# A nanobody against a phage gp6-like head-tail connector protein

The target is a phage gp6-like head-tail connector protein.

Target sequence: MTVTDTLSQADELRLNTISDEQKAAWVIGLDQQIGERIDMASYIHSWPAGDGELLLPAPYDRVYVLYLCSQIDYYNNETALYGNDKAVYDEAMSEAMAWWRRQHCPDDTGNVQVMG

Starting nanobody, numbered sequentially along the chain: EVQLVESGGGLVQPGGSLRLSCAASDYISSFDFMGWYRQAPGKGREFVAAIIGDGQIDYADSVKGRFTISRDNSKNTVYLQMNSLRAEDTAVYYCAADRGGDPFSDYWGQGTQVTVSS

Predicted complex (target, then binder):
Amino acid sequence: MTVTDTLSQADELRLNTISDEQKAAWVIGLDQQIGERIDMASYIHSWPAGDGELLLPAPYDRVYVLYLCSQIDYYNNETALYGNDKAVYDEAMSEAMAWWRRQHCPDDTGNVQVMG
Amino acid sequence: EVQLVESGGGLVQPGGSLRLSCAASDYISSFDFMGWYRQAPGKGREFVAAIIGDGQIDYADSVKGRFTISRDNSKNTVYLQMNSLRAEDTAVYYCAADRGGDPFSDYWGQGTQVTVSS
């Protein structure tokens, strides 16, 4: 999933007049914060010039579209829609972070006892 | 670390009323969203009511006219007044909050049980 893919999918779900630059900034911001949480640097720092693959793989990359939809609804003062989006997003992100923890430990050659 | 604690749940007859409280461990004026959700057994978490931004309020269609959300910043508390309760309102009620623009600032309480039964 790229930033452009995320914008396209969110625009199919939410009619809006928000600039693509603003929406891209929200997606980039999310990916950078995900990277801080999983101790990986995000590759994406600008759009469209710096577009590329976001950190989370399918099916966990659904958080990007869910997040963007929530921000569109918040920006448009759609309080009930945002409330529903938030619940769905929070569950999806929790699932993604649980998956990541099951597959990985942060690489820390000095501090972590590793089995095997 | 922000903590949200719900209270005020209980057993009530159909047509009755309850008032739920959500006490926050930080100033509630610092949140961009505060709201109530509920979850019946075997179902997903359902949006009930929220206050967003500087006071815009909205409700799920199923509770409009019966429930009222309010807040008291001096007590760091959000309230849900539930009137004309029905059996379908039976659920665990959760308080939630976030700070918009921070995708990891989502806080949830542990929930309070509301049971509407004759």

All structures and binding effects described here are computed predictions that only experiments could confirm.

## Around the target's Lys86 and Asp90

The binder's Asp106, in CDR3, forms a salt bridge with target Lys86 but also lies against the like-charged target Asp90. What happens with Asp106Ser?

The mutant is superior by the score and becomes the current lead. Ser106 hydrogen-bonds to both target residues, and the backbone of binder Gly101 gains a hydrogen bond to target Tyr67. Relief from the repulsion between two carboxylates probably outweighs the lost salt bridge.

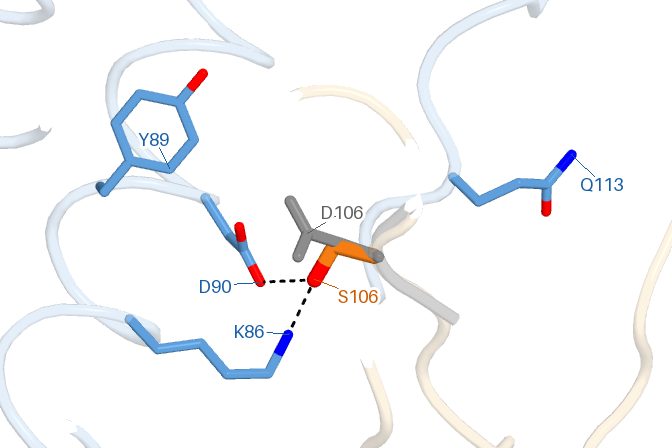
Asp106Ser is shown with the old side chain in gray, the new one in orange, and target Lys86, Tyr89 and Asp90 in blue. Only one of the repeated predictions is pictured each time, with dashes for its possible hydrogen bonds; some don't hold up in repeat predictions, and the text doesn't count them.

How does Ser106Gly fare, removing the hydroxyl that bonds to target Lys86 and Asp90?

It is about level by the score, so serine stays. Glycine only grazes the pair, and the bond from binder Gly101 to target Tyr67 disappears. This suggests that shedding the aspartate matters more than gaining serine's hydrogen bonds.

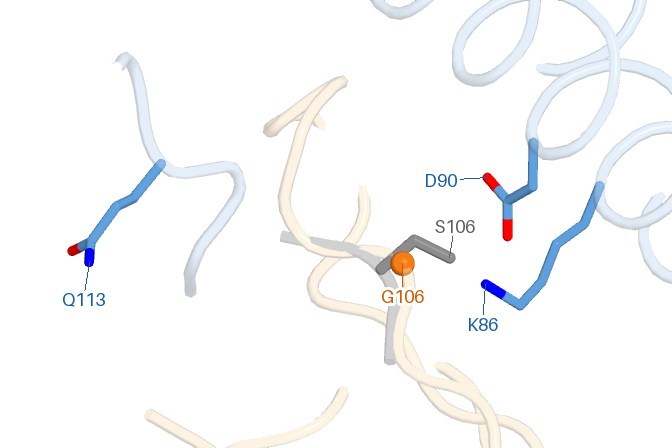
Ser106Gly is shown beside target Lys86 and Asp90.

In CDR1, the binder's Phe33 rests against target Tyr82, Gly83 and Lys86. What does Phe33Pro do?

By the score it is far inferior to the current lead. No reliable bound structure emerges, so its contacts are unknown. Proline removes a broad aromatic surface and constrains the backbone, and either change could be responsible.

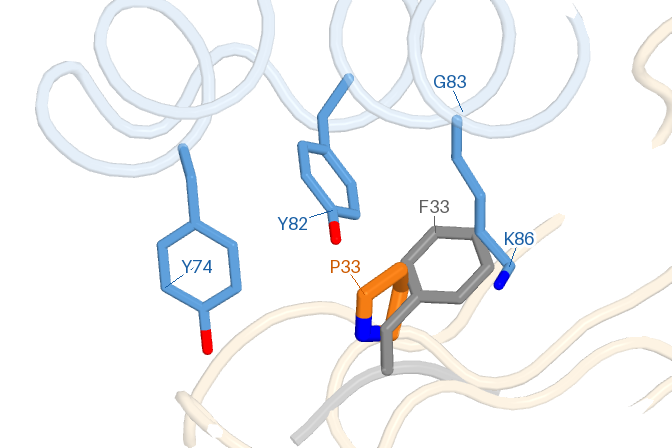
Phe33Pro is overlaid on the earlier design's pose, near target Tyr82, Gly83 and Lys86.

Return to binder Ser106, hydrogen-bonded to target Lys86 and Asp90. What would you expect of Ser106Glu?

This mutant is far inferior by the score and cannot be placed on the target with confidence. Glutamate plausibly restores the repulsion from Asp90 while adding length where small residues do well.

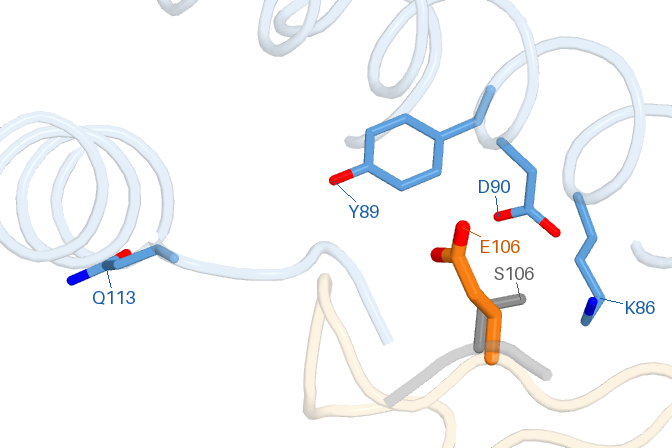
Ser106Glu is shown with target Lys86, Tyr89 and Asp90.

## CDR3 and CDR1 against the target's helices

The binder's Pro103 nestles against target Leu30, Gln33 and Tyr67, and its backbone hydrogen-bonds to target Tyr89. How does Pro103Gln compare?

It is far inferior by the score, and its binding geometry is left uncertain. A flexible, polar glutamine is probably a poor substitute for a compact ring that both shapes the loop and meets the nonpolar surfaces of Leu30 and Tyr67.

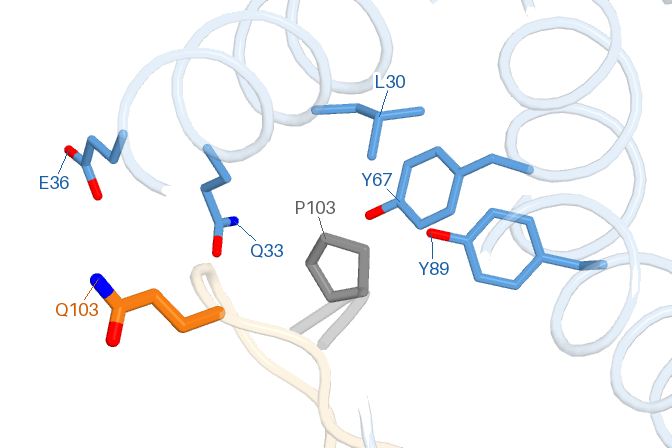
Pro103Gln is overlaid on the earlier design's pose, among target Leu30, Gln33, Tyr67 and Tyr89.

In CDR3, Ala96 just brushes target Lys86, while the Gly101 backbone bonds to target Tyr67. What follows when Ala96Trp and Gly101Ile come together?

The pair proves far inferior by the score. Trp96 presses against target Tyr82, Gly83 and Lys86, while Ile101 keeps the backbone bond and reaches target Gln71. The binder shifts, however: its Phe33 trades target Gly83 and Lys86 for Thr79, and its Tyr37 leaves target Ala87. The added bulk seems to displace existing contacts, though neither replacement can be blamed alone.

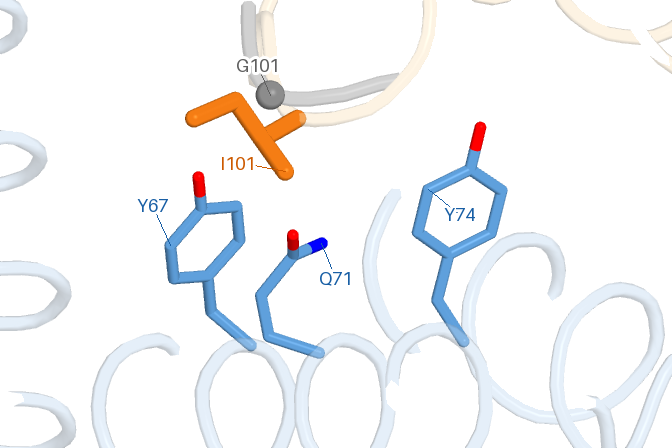
Gly101Ile is shown with target Tyr67, Gln71 and Tyr74.

Consider again the binder's Phe33, lying across target Tyr82, Gly83 and Lys86. Where does Phe33Gln land?

It is inferior by the score. Gln33 retains only Tyr82. Binder Phe47 and Gly100 find new contacts, but hydrogen bonds vanish between binder Tyr37 and target Gly83, and between binder Gln56 and target Asn77 and Thr79. Together with the proline result, this suggests that the aromatic ring covers the helix and helps seat nearby side chains.

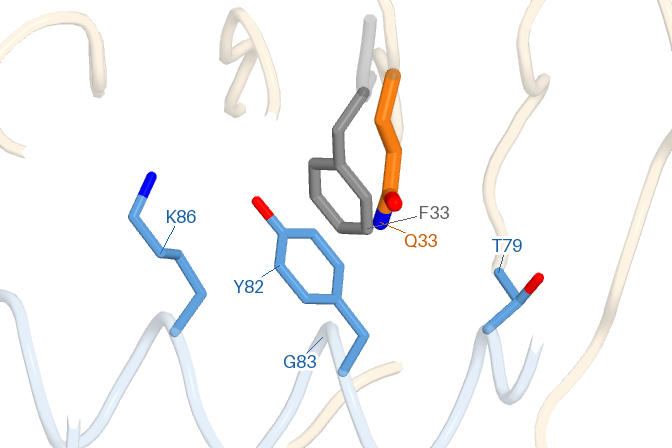
Phe33Gln is shown facing target Thr79, Tyr82, Gly83 and Lys86.

The binder's Phe104 lies against target Gln33, Ile34, Arg37 and Met93, and its Gly101 has that backbone bond to target Tyr67. What about Gly101Ser with Phe104Tyr?

The double mutant is far inferior by the score and yields no trustworthy complex. The tyrosine hydroxyl may be hard to bury near Ile34 and Met93, or serine may restrict a turn that glycine allows. These effects cannot be separated here.

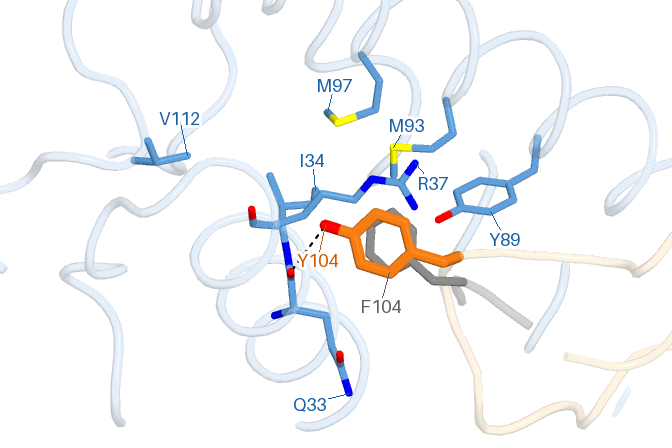
Phe104Tyr is shown among target Gln33, Ile34, Arg37 and Met93.

Asp98 in CDR3 sits against target Tyr82 and Lys86, with a hydrogen bond to the first and a salt bridge to the second. How does Asp98Thr perform?

By the score, threonine is far inferior, and no dependable pose is predicted. It lacks the charge and branches close to the backbone, so it probably cannot reproduce either interaction.

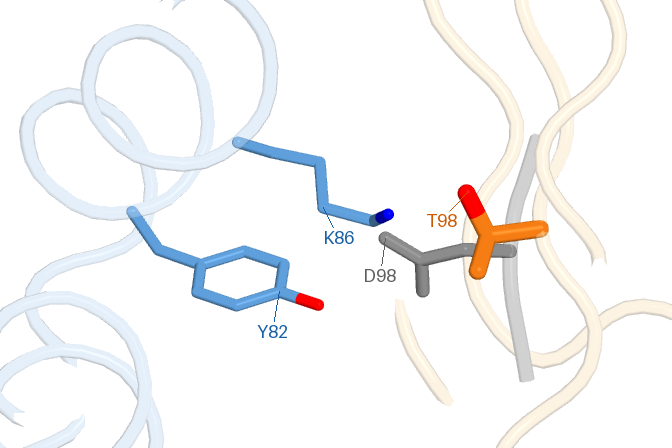
Asp98Thr is shown beside target Tyr82 and Lys86.

What if binder Pro103, which touches target Leu30, Gln33 and Tyr67 and bonds through its backbone to Tyr89, takes a shorter amide in Pro103Asn?

The result is far inferior by the score, with no settled placement on the target. Since both amides fare badly, glutamine's length is an unlikely explanation, and loss of the ring a likelier one.

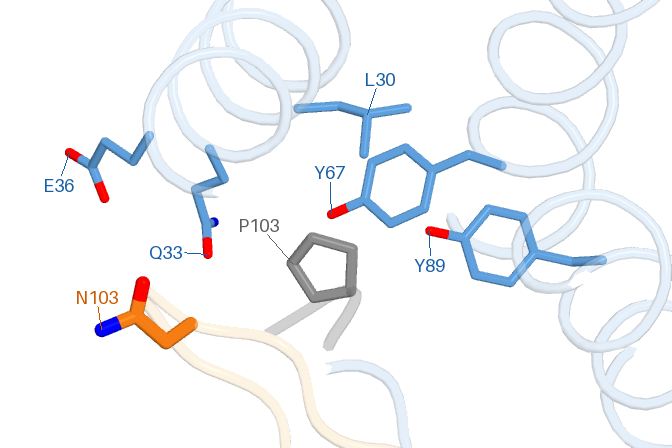
Pro103Asn is overlaid on the earlier design's pose, near target Leu30, Gln33, Tyr67 and Tyr89.

Asp98Asn keeps the shape of the binder residue that hydrogen-bonds to target Tyr82 and pairs with target Lys86, but makes it neutral. What is the effect?

The mutant is inferior by the score. Asn98 still touches both residues and bonds to Tyr82, but the salt bridge is gone. Lys86 also loses its contact with binder Phe33 and its bond to the backbone of binder Ala97. The charge appears to matter, and threonine's larger drop suggests that shape does too.

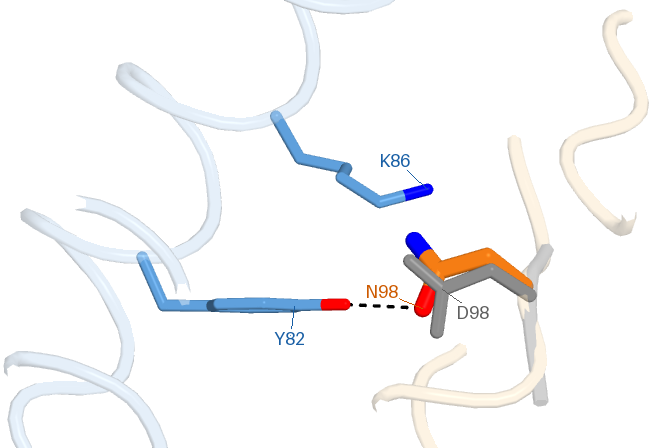
Asp98Asn is shown with target Tyr82 and Lys86.

## CDR2 and CDR3, from the target's Tyr74 outward

In CDR2, Ile52 touches target Tyr74 and Thr79, while Gly53 makes no lasting contact. What do Ile52Leu and Gly53Arg do together?

They give a mutant that is superior by the score, and both are carried into the current lead. Leu52 touches only Thr79, and Arg53 finds no steady partner. Elsewhere, binder Phe47 gains target Asn84 and binder Pro103 settles against target Tyr89, while binder Ala97 loses its bond to target Lys86. These contacts do not clearly explain the gain, and neither replacement can take sole credit.

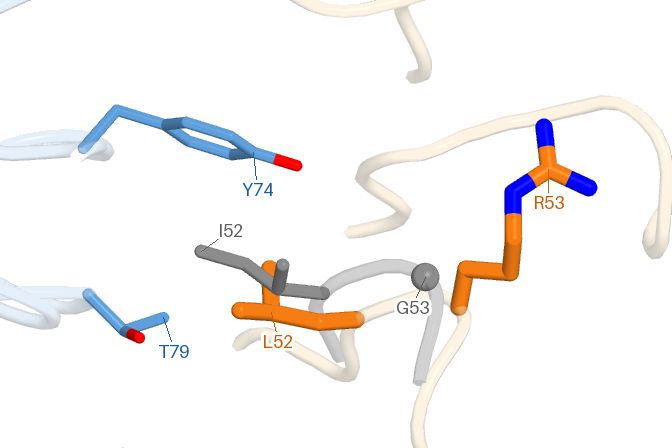
Ile52Leu and Gly53Arg are shown near target Tyr74 and Thr79.

The binder's Pro103 now touches target Leu30, Gln33, Tyr67 and Tyr89, keeping its backbone bond to Tyr89. How does Pro103Lys turn out?

It is far inferior by the score, and the prediction offers no credible bound arrangement. A long, charged chain probably suits this largely nonpolar site poorly, and like the amides it gives up proline's rigidity.

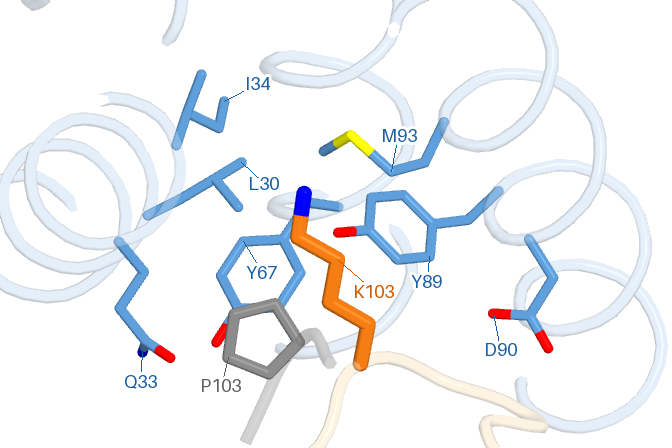
Pro103Lys is overlaid on the earlier design's pose, among target Leu30, Gln33, Tyr67 and Tyr89.

Gly100 in CDR3 has no consistent contact with the target. What comes of Gly100Val?

Superior by the score, this mutant becomes the current lead. Val100 lies against target Tyr74 and Tyr82, and its backbone hydrogen-bonds to target Gln71. Binder Leu52 now reaches Tyr74 too. Filling the space beside the aromatic rings with a small hydrophobic group probably outweighs the losses, which are binder Gly101's bond to target Tyr67 and binder Pro103's packing against target Tyr89.

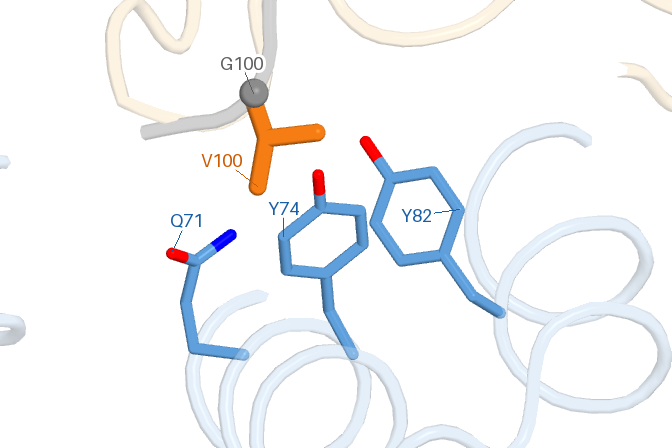
Gly100Val is shown with target Gln71, Tyr74 and Tyr82.

Binder Ser106 still hydrogen-bonds to target Lys86 and Asp90. What does a positive charge do there, in Ser106Arg?

Arginine is inferior by the score. It touches both residues but hydrogen-bonds to neither. Despite new contacts with target Tyr74 and Asn77, binder Phe33, Tyr37 and Phe47 lose packing against target Lys86, Ala87 and Gly83, respectively. With Lys86 and Asp90 side by side, either charge meets a like charge, which may explain why small neutral residues do best.

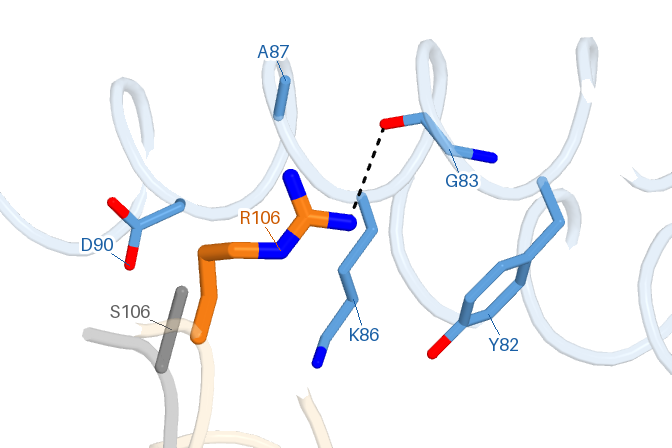
Ser106Arg is shown near target Lys86, Ala87 and Asp90.

In CDR2, Leu52 contacts target Tyr74 and Thr79, and Tyr59 skims target Ala80. How do Leu52Met and Tyr59Phe fare as a pair?

The mutant is about even by the score, and neither replacement is kept. Met52 adds target Tyr82 to the existing contacts, while Phe59 still only skims Ala80. An extra contact need not improve predicted binding, perhaps because binder Val100 already covers part of Tyr82.

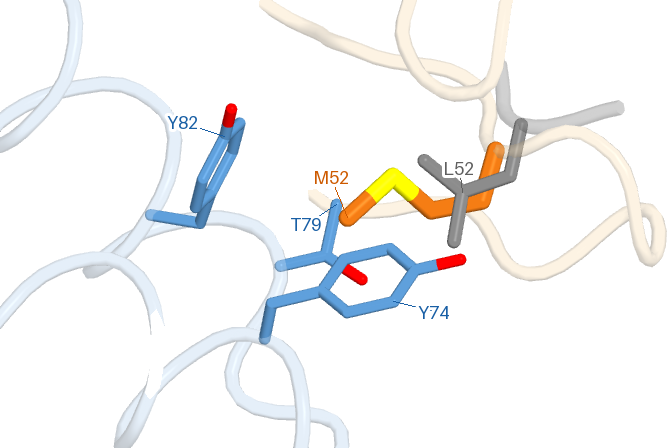
Leu52Met is shown beside target Tyr74, Thr79 and Tyr82.

Suppose Leu52Phe is combined with Pro103Asn. The binder's leucine meets target Tyr74 and Thr79, and its proline meets target Leu30, Gln33 and Tyr67, with a backbone bond to Tyr89. What would you predict?

By the score the combination is far inferior, and its position on the target is unresolved. Pro103Asn causes a large drop by itself in an earlier lead and could account for this one, so we learn little about Phe52.

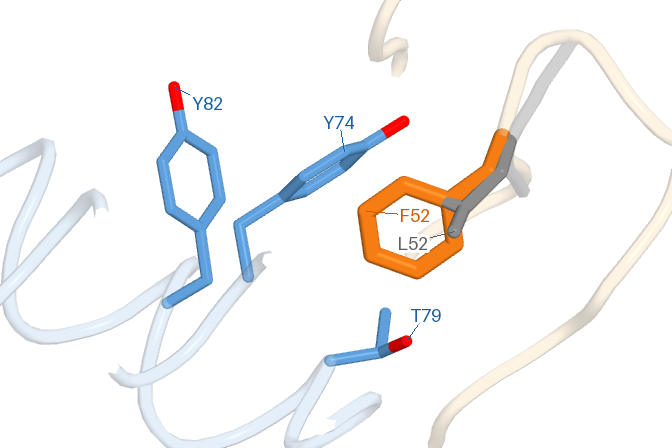
Leu52Phe is overlaid on the earlier design's pose, near target Tyr74, Thr79 and Tyr82.

Ala50 in CDR2 makes only glancing contact with target Thr79. What does an added hydroxyl do, in Ala50Ser?

It leaves the mutant inferior by the score. Ser50 also hardly reaches Thr79, while binder Asp58 loses its hydrogen bond to the backbone of target Ala80. The hydroxyl may disturb its neighbours without finding a target partner of its own.

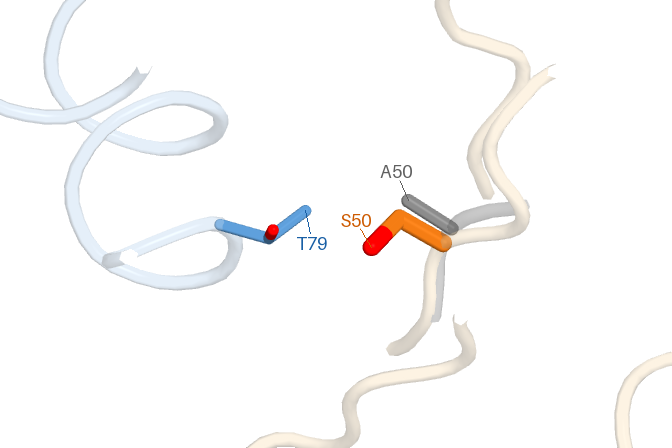
Ala50Ser is shown with target Thr79.

Asp102 in CDR3 lightly brushes target Gln33. What happens when Asp102Arg reverses its charge?

The two designs are comparable by the score, so aspartate stays. Arg102 only grazes target Gln33 and Tyr67. Binder Pro103 exchanges its backbone bond to target Tyr89 for a packing contact, and binder Val100 loses its bond to target Gln71. The side chain at 102 is probably too peripheral for its charge to matter much.

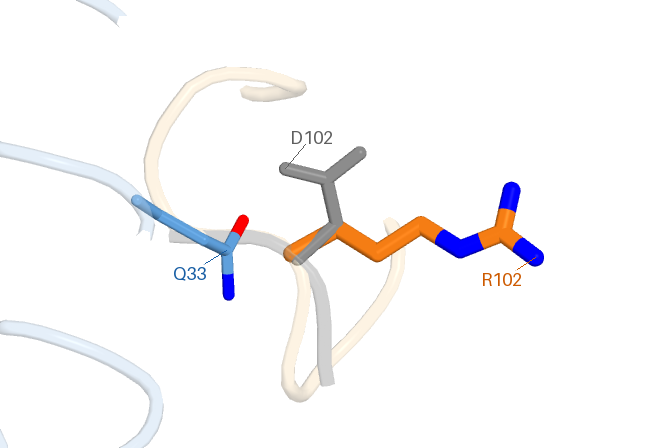
Asp102Arg is shown beside target Gln33.

## The interface as a whole

The best design carries Ile52Leu, Gly53Arg, Gly100Val and Asp106Ser. It is far superior to the starting nanobody by the score, and its interface is predicted with confidence.

Final sequence: EVQLVESGGGLVQPGGSLRLSCAASDYISSFDFMGWYRQAPGKGREFVAAILRDGQIDYADSVKGRFTISRDNSKNTVYLQMNSLRAEDTAVYYCAADRVGDPFSSYWGQGTQVTVSS

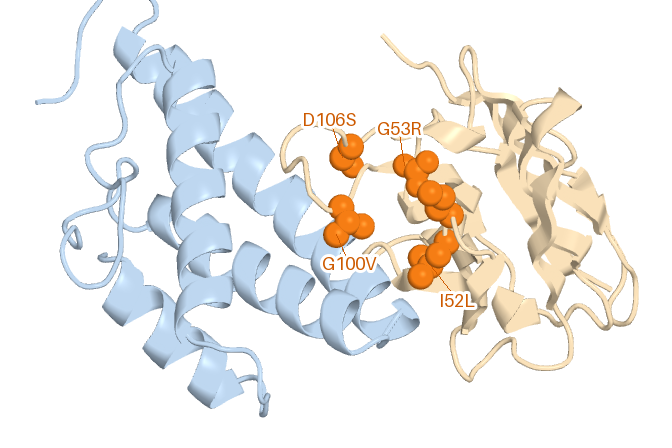
The whole final complex is shown with the target in pale blue, the binder in pale orange, and side chains that differ from the start as orange spheres.

What does this target want from a binder? In CDR3, the predictions favor a negative Asp98 against target Tyr82 and Lys86, a compact hydrophobic Val100 beside target Tyr74 and Tyr82, and a rigid Pro103 against target Leu30, Gln33 and Tyr67. Binder Phe104 covers the patch around target Ile34 and Met93, though it is never varied alone. At binder position 106, facing target Lys86 and Asp90, they favor a small, uncharged residue.

Outside CDR3, they favor the binder's aromatic Phe33 over target Tyr82, Gly83 and Lys86, and its small nonpolar Ala50 and hydrophobic residue 52 near target Thr79. Binder Gln56 and Asp58 add hydrogen bonds, and framework residues Tyr37, Phe47 and Trp108 complete the modelled interface.

The predictions disfavor either charge at binder position 106, loss of the charge at 98, loss of the aromatic ring at 33, and polar or charged substitutes for Pro103. They also disfavor adding bulk at 96 and 101 together, and pairing Gly101Ser with Phe104Tyr.